# Reshaping a minibinder against a phage tail assembly protein

Our target is a phage tail assembly protein from Cyanobacteriota, possibly a single domain of it. The site is mostly helical, with hydrophobic, polar and charged side chains, and the binder, 92 residues long, meets it with its third and fourth helices.

Target sequence: MDYTEFEFILPKGLVDRSGDIHRQGMMRLATGNDEILVQKDPRVRADPYYRILVNLSQVITHLGTLSSVTPQLLEQLFLIDLVYLQGFLNHINQQNGRLSPQGEF

Starting binder: DVSKEEIKEIIRDLEEVLDLFEEANDDEEEIEKVKERLKEVLEIMSEMDFSEPATAAFELLADEVSDPDADVEEIEDALALLILALKREAKQ

All the structures and effects you will see are computed, and none has been confirmed by experiment. Every edit is in the binder, and each mutant is built on, and compared with, the best design so far.

## L60I + A70Y + R88K

Our first mutant, L60I + A70Y + R88K, is expected to hurt. On helix 3, L60 lies against the target's V83, Q86 and G87, and isoleucine loses Q86. K88 hardly reaches target L79. The loop tyrosine does settle against target N90 and Q94, but binder E64 and E74 stop hydrogen bonding to Q94.

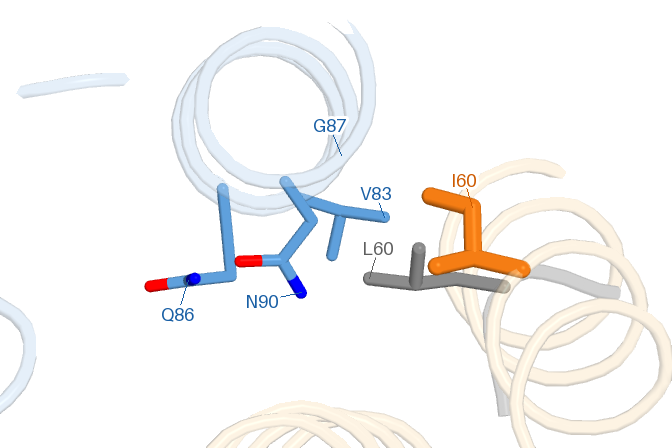
L60I near target V83, Q86, G87 and N90, with the old side chain gray, the new one orange and target residues blue. Dashes in these pictures mark polar contacts in a single prediction; the description keeps to bonds found in a majority of the models.

## P53T + S66N

With P53T + S66N, predicted binding stays about the same. Threonine covers target L79 and I80 as proline does, and position 66 has no lasting contact either way. We keep the starting design.

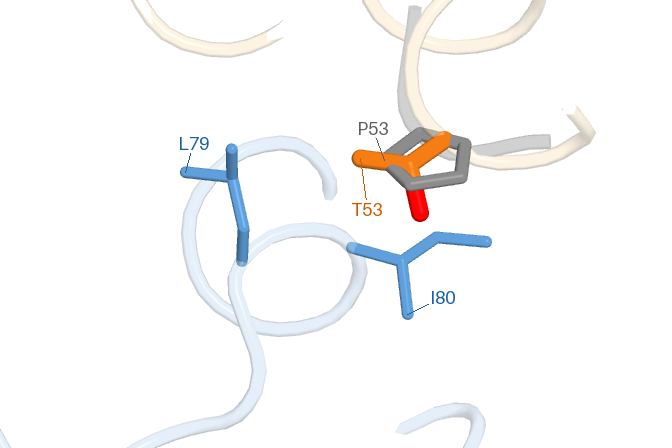
P53T beside target L79 and I80.

## L60N + E74W + L81V

L60N + E74W + L81V gives a predicted loss. Tryptophan spreads across target N90, N93, Q94 and R98, but gives up the glutamate's hydrogen bond to Q94 and salt bridge to R98. N60 trades packing for a hydrogen bond to the backbone of target V83, and the shorter V81 misses target L82. Any of these could contribute.

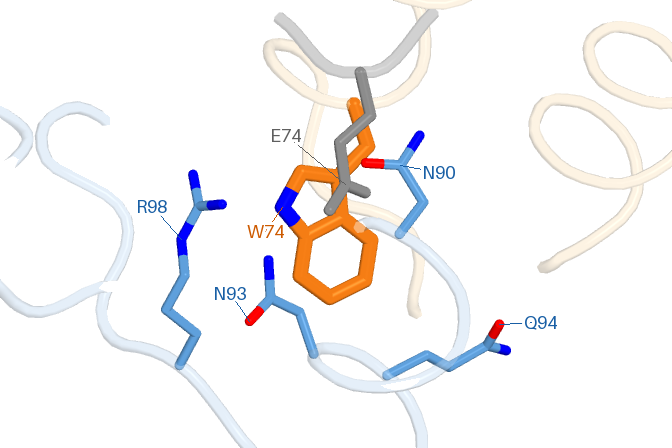
E74W with target N90, N93, Q94 and R98.

## E52W + A70G + E74M

E52W + A70G + E74M is predicted to weaken binding. W52 adds contact with target P11, while G70 loses a faint touch on target Q94. Methionine rests on target N90 and N93 but cannot replace the carboxylate's bonds to Q94 and R98, which may be the main cost.

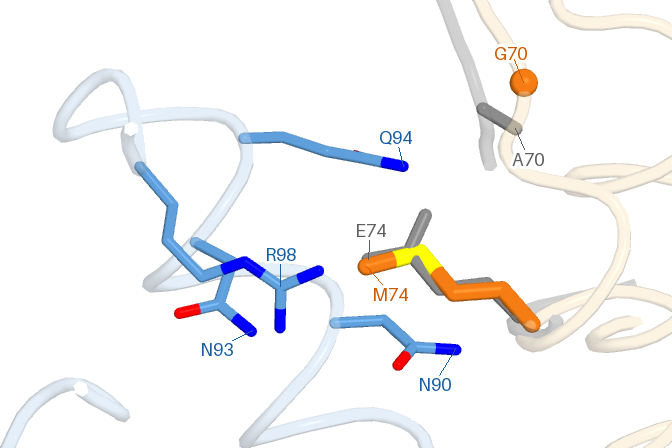
E74M and A70G with target N90, N93, Q94 and R98.

## A70H + L81A

For A70H + L81A the predicted loss is large. The complex cannot be placed with confidence, so we have no new contacts to read. L81 normally nestles among target I52, L82, V83 and Q86, and alanine would plausibly leave a hole there, though the histidine may share the blame.

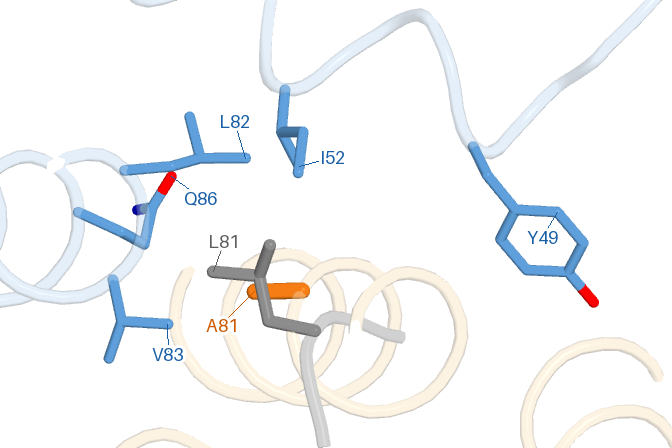
L81A with target Y49, I52, L82, V83 and Q86.

## E52V + E64L + D67S

We expect E52V + E64L + D67S to hurt. V52 only grazes target I80, and S67 stays as marginal as the aspartate. Leucine cannot make E64's hydrogen bonds to target N90 and Q94, and binder E74 loses Q94 too. These target amides seem to want polar partners.

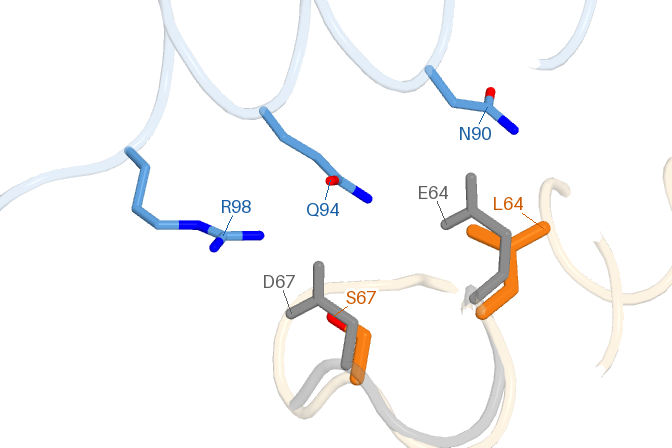
E64L and D67S near target N90, Q94 and R98.

## A56V + L60N + E74M

A56V + L60N + E74M is predicted to weaken binding sharply. Valine reaches target V83 as well as I80, but N60 again sheds the leucine's packing, and M74 keeps only target N90. A new salt bridge from binder E76 to target R51 apparently cannot compensate.

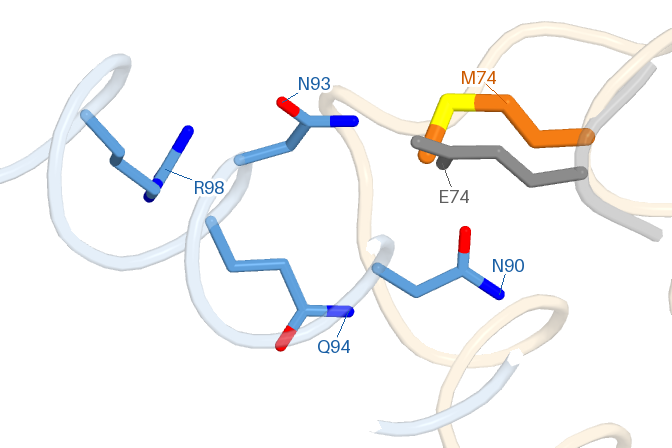
E74M with target N90, N93, Q94 and R98.

## D77Q + L84A

D77Q + L84A brings a predicted loss. Here on helix 4, glutamine keeps the packing on target I52 and Q86 and adds a hydrogen bond to Q86, but the salt bridge to target R51 is gone. A84 still touches target Y49, so I suspect the missing charge.

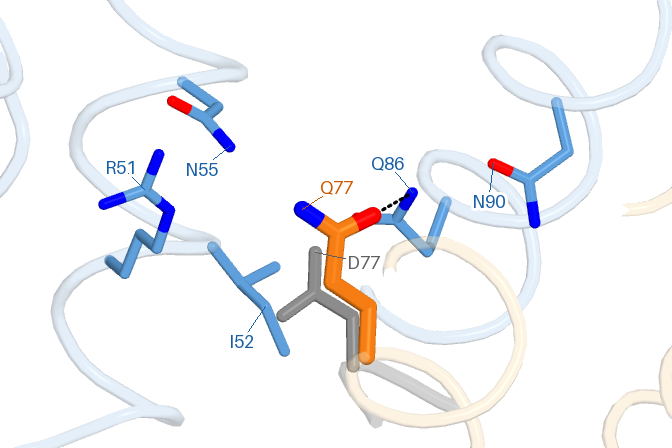
D77Q among target R51, I52, N55, Q86 and N90.

## E64K + D77H

E64K + D77H is expected to hurt badly. Lysine merely brushes target N90 and Q94, where glutamate forms hydrogen bonds. Histidine keeps target I52 but loses R51 and Q86. Two well-placed acids go together, so we cannot divide the cost between them.

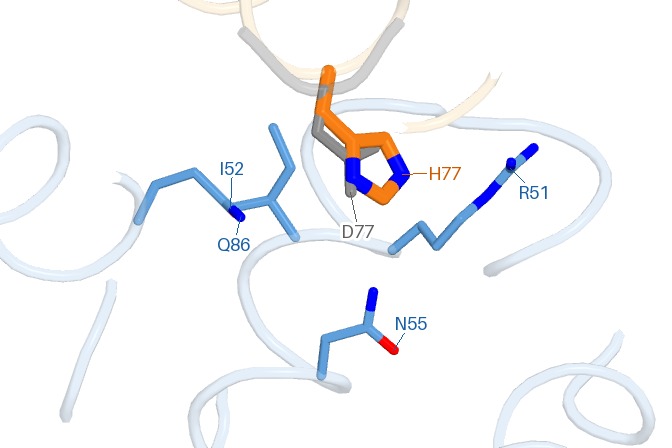
D77H with target R51, I52, N55 and Q86.

## D67N + D69K

D67N + D69K is predicted to strengthen binding. Both aspartates sit in the loop between helices 3 and 4, scarcely meeting the target. Now N67 hydrogen bonds to target Q94, and K69 lies against that same glutamine. Engaging Q94 more fully is a plausible explanation, and we carry both edits forward.

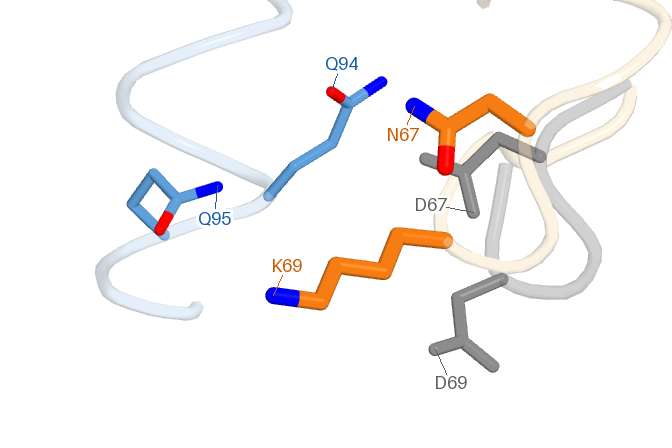
D69K and D67N beside target Q94 and Q95.

## A56K + L81V

Next, A56K + L81V is expected to hurt. Lysine touches target I80, as alanine does. Valine again falls short of target L82, and binder L60 slips off target V83. This suggests that the hydrophobic center fits the longer leucine better.

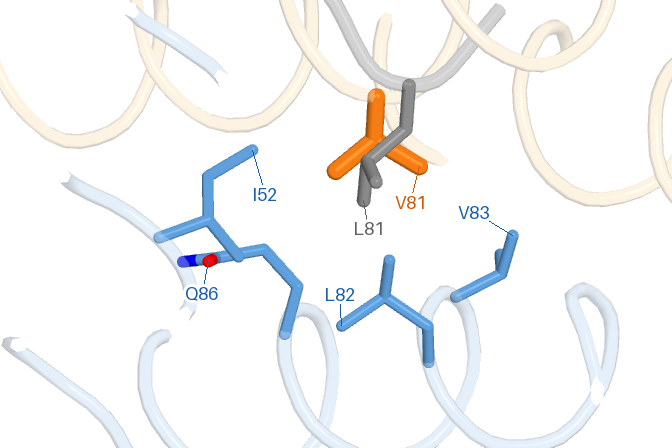
L81V with target I52, L82, V83 and Q86.

## A56P + E64M + E74Q

A large predicted loss follows A56P + E64M + E74Q. M64 still meets target N90 and Q74 just skims it, but the glutamates' hydrogen bonds vanish, including both positions' links to target Q94. Proline stays on target I80, though it may also distort helix 3.

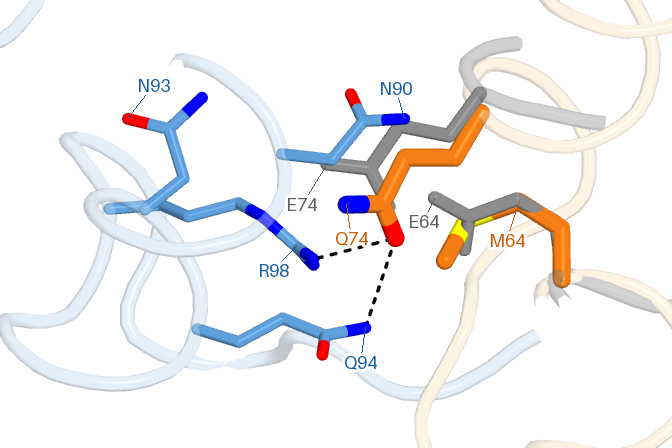
E74Q and E64M near target N90, N93, Q94 and R98.

## E76Q + R88W

E76Q + R88W makes little predicted difference. Position 76 loses a faint contact with target R51, and position 88 comes away from target L79. Neither contact appears essential, and we carry neither edit forward.

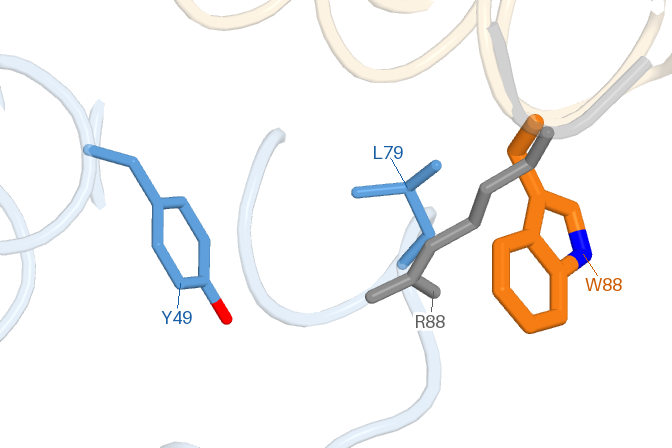
R88W with target Y49 and L79.

## P53T + E73Q + A80V

P53T + E73Q + A80V yields a predicted gain. On helix 4, alanine hardly reaches target P48 and I52, whereas valine packs against both, and against Y49. T53 adds target I80 to its contact with L79, and Q73 stays on target R51.

Since P53T changed little in an earlier pairing, valine filling spare room is an appealing explanation, but no mutant isolates it. All three edits join the best design so far.

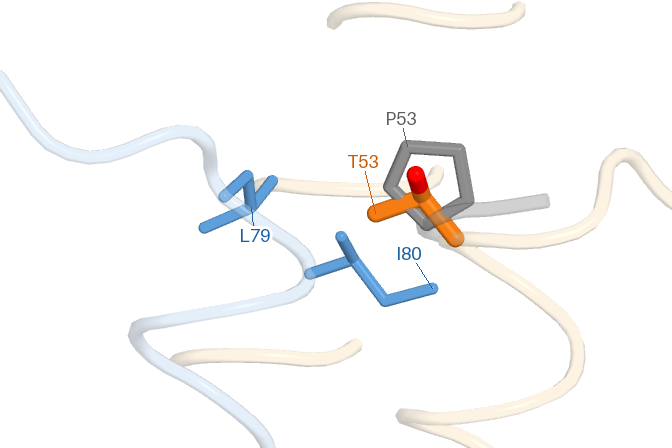
P53T next to target L79 and I80.

## A57V + Q73M

A57V + Q73M is predicted to weaken binding. The edited positions keep their partners, target V83 and R51 respectively, but binder L60 loses target V83 and Q86. Perhaps the bulkier valine crowds its neighbor out.

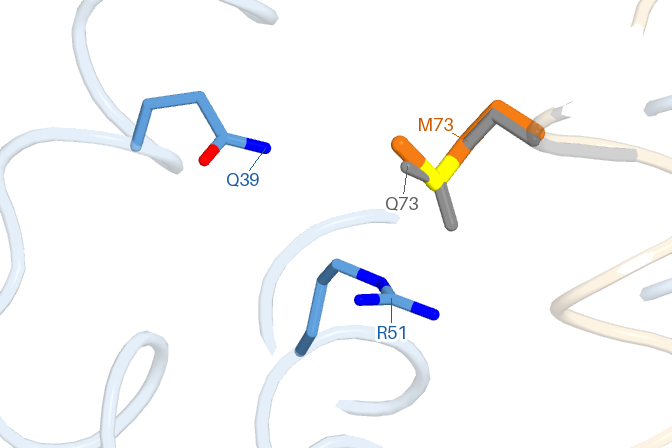
Q73M with target Q39 and R51.

## T53M + E74T

T53M + E74T comes out as a predicted loss. Methionine holds target L79 but leaves I80. Threonine looks too short to stand in for E74: the bonds to target Q94 and R98 disappear, and binder E64 lets go of Q94 as well.

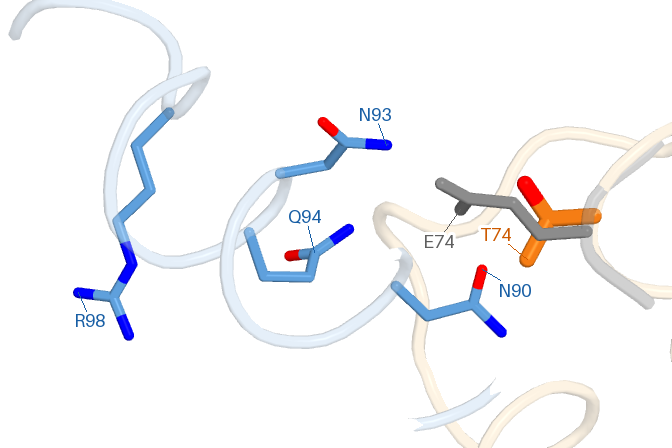
E74T with target N90, N93, Q94 and R98.

## D71E + L84E

D71E + L84E leaves predicted binding essentially unchanged. The longer loop acid keeps its salt bridge to target R98. E84 lies against target Y49 and L79 as leucine does, so this position seems to tolerate a charge. Neither edit is kept.

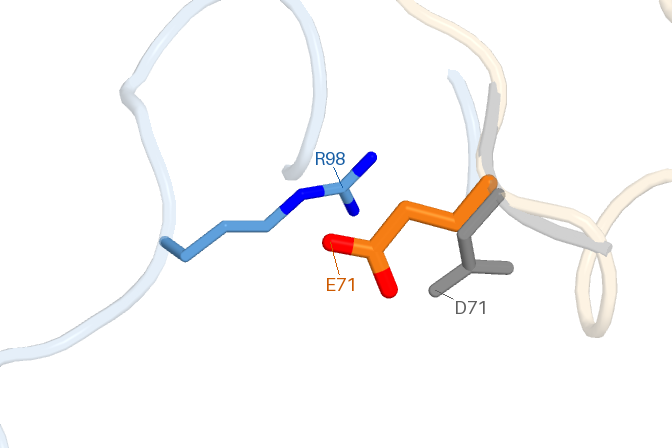
D71E beside target R98.

## K8R + A62V

For K8R + A62V, we expect no real change. Neither position, on helix 1 or helix 3, makes lasting contact with the target before or after. Binder L60 loses target Q86 without an evident cost, and we leave the design as it is.

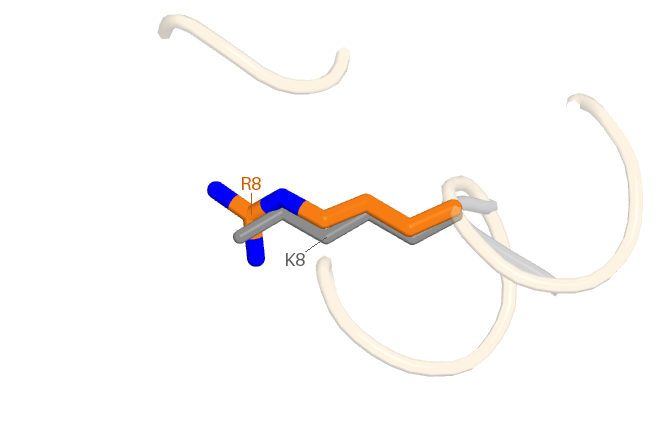
K8R, with no target residue close enough to draw.

## What this target wants

The best design overall carries P53T + D67N + D69K + E73Q + A80V. Its interface is modelled with confidence, and it is predicted to bind better than the start.

Final binder: DVSKEEIKEIIRDLEEVLDLFEEANDDEEEIEKVKERLKEVLEIMSEMDFSETATAAFELLADEVSNPKADVQEIEDALVLLILALKREAKQ

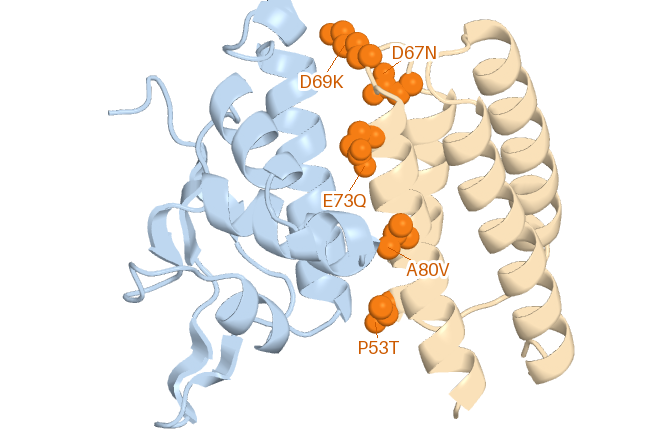
The final complex, with the target pale blue, the binder pale orange and side chains that differ from the start as orange spheres.

Remember that the edits came in groups, so these preferences are inferences. At the center, the predictions favor fitted hydrophobic side chains: binder L81 among target I52, L82, V83 and Q86, binder L60 over target V83, Q86 and G87, and binder V80 against target P48, Y49 and I52. Beside these, they favor small alanines at 56 and 57.

Around that center, they favor polar partners. Binder D77 pairs with target R51, E64 bonds to target N90 and Q94, and E74 reaches target Q94 and R98. In the binder's loop, N67 and K69 engage target Q94, while either acid at 71 serves target R98. Positions 84 and 88 look more forgiving.

The predictions argue against shrinking L81, replacing L60, enlarging 56 or 57, or giving up the acids at 64, 74 and 77, even for a side chain that touches more of the target.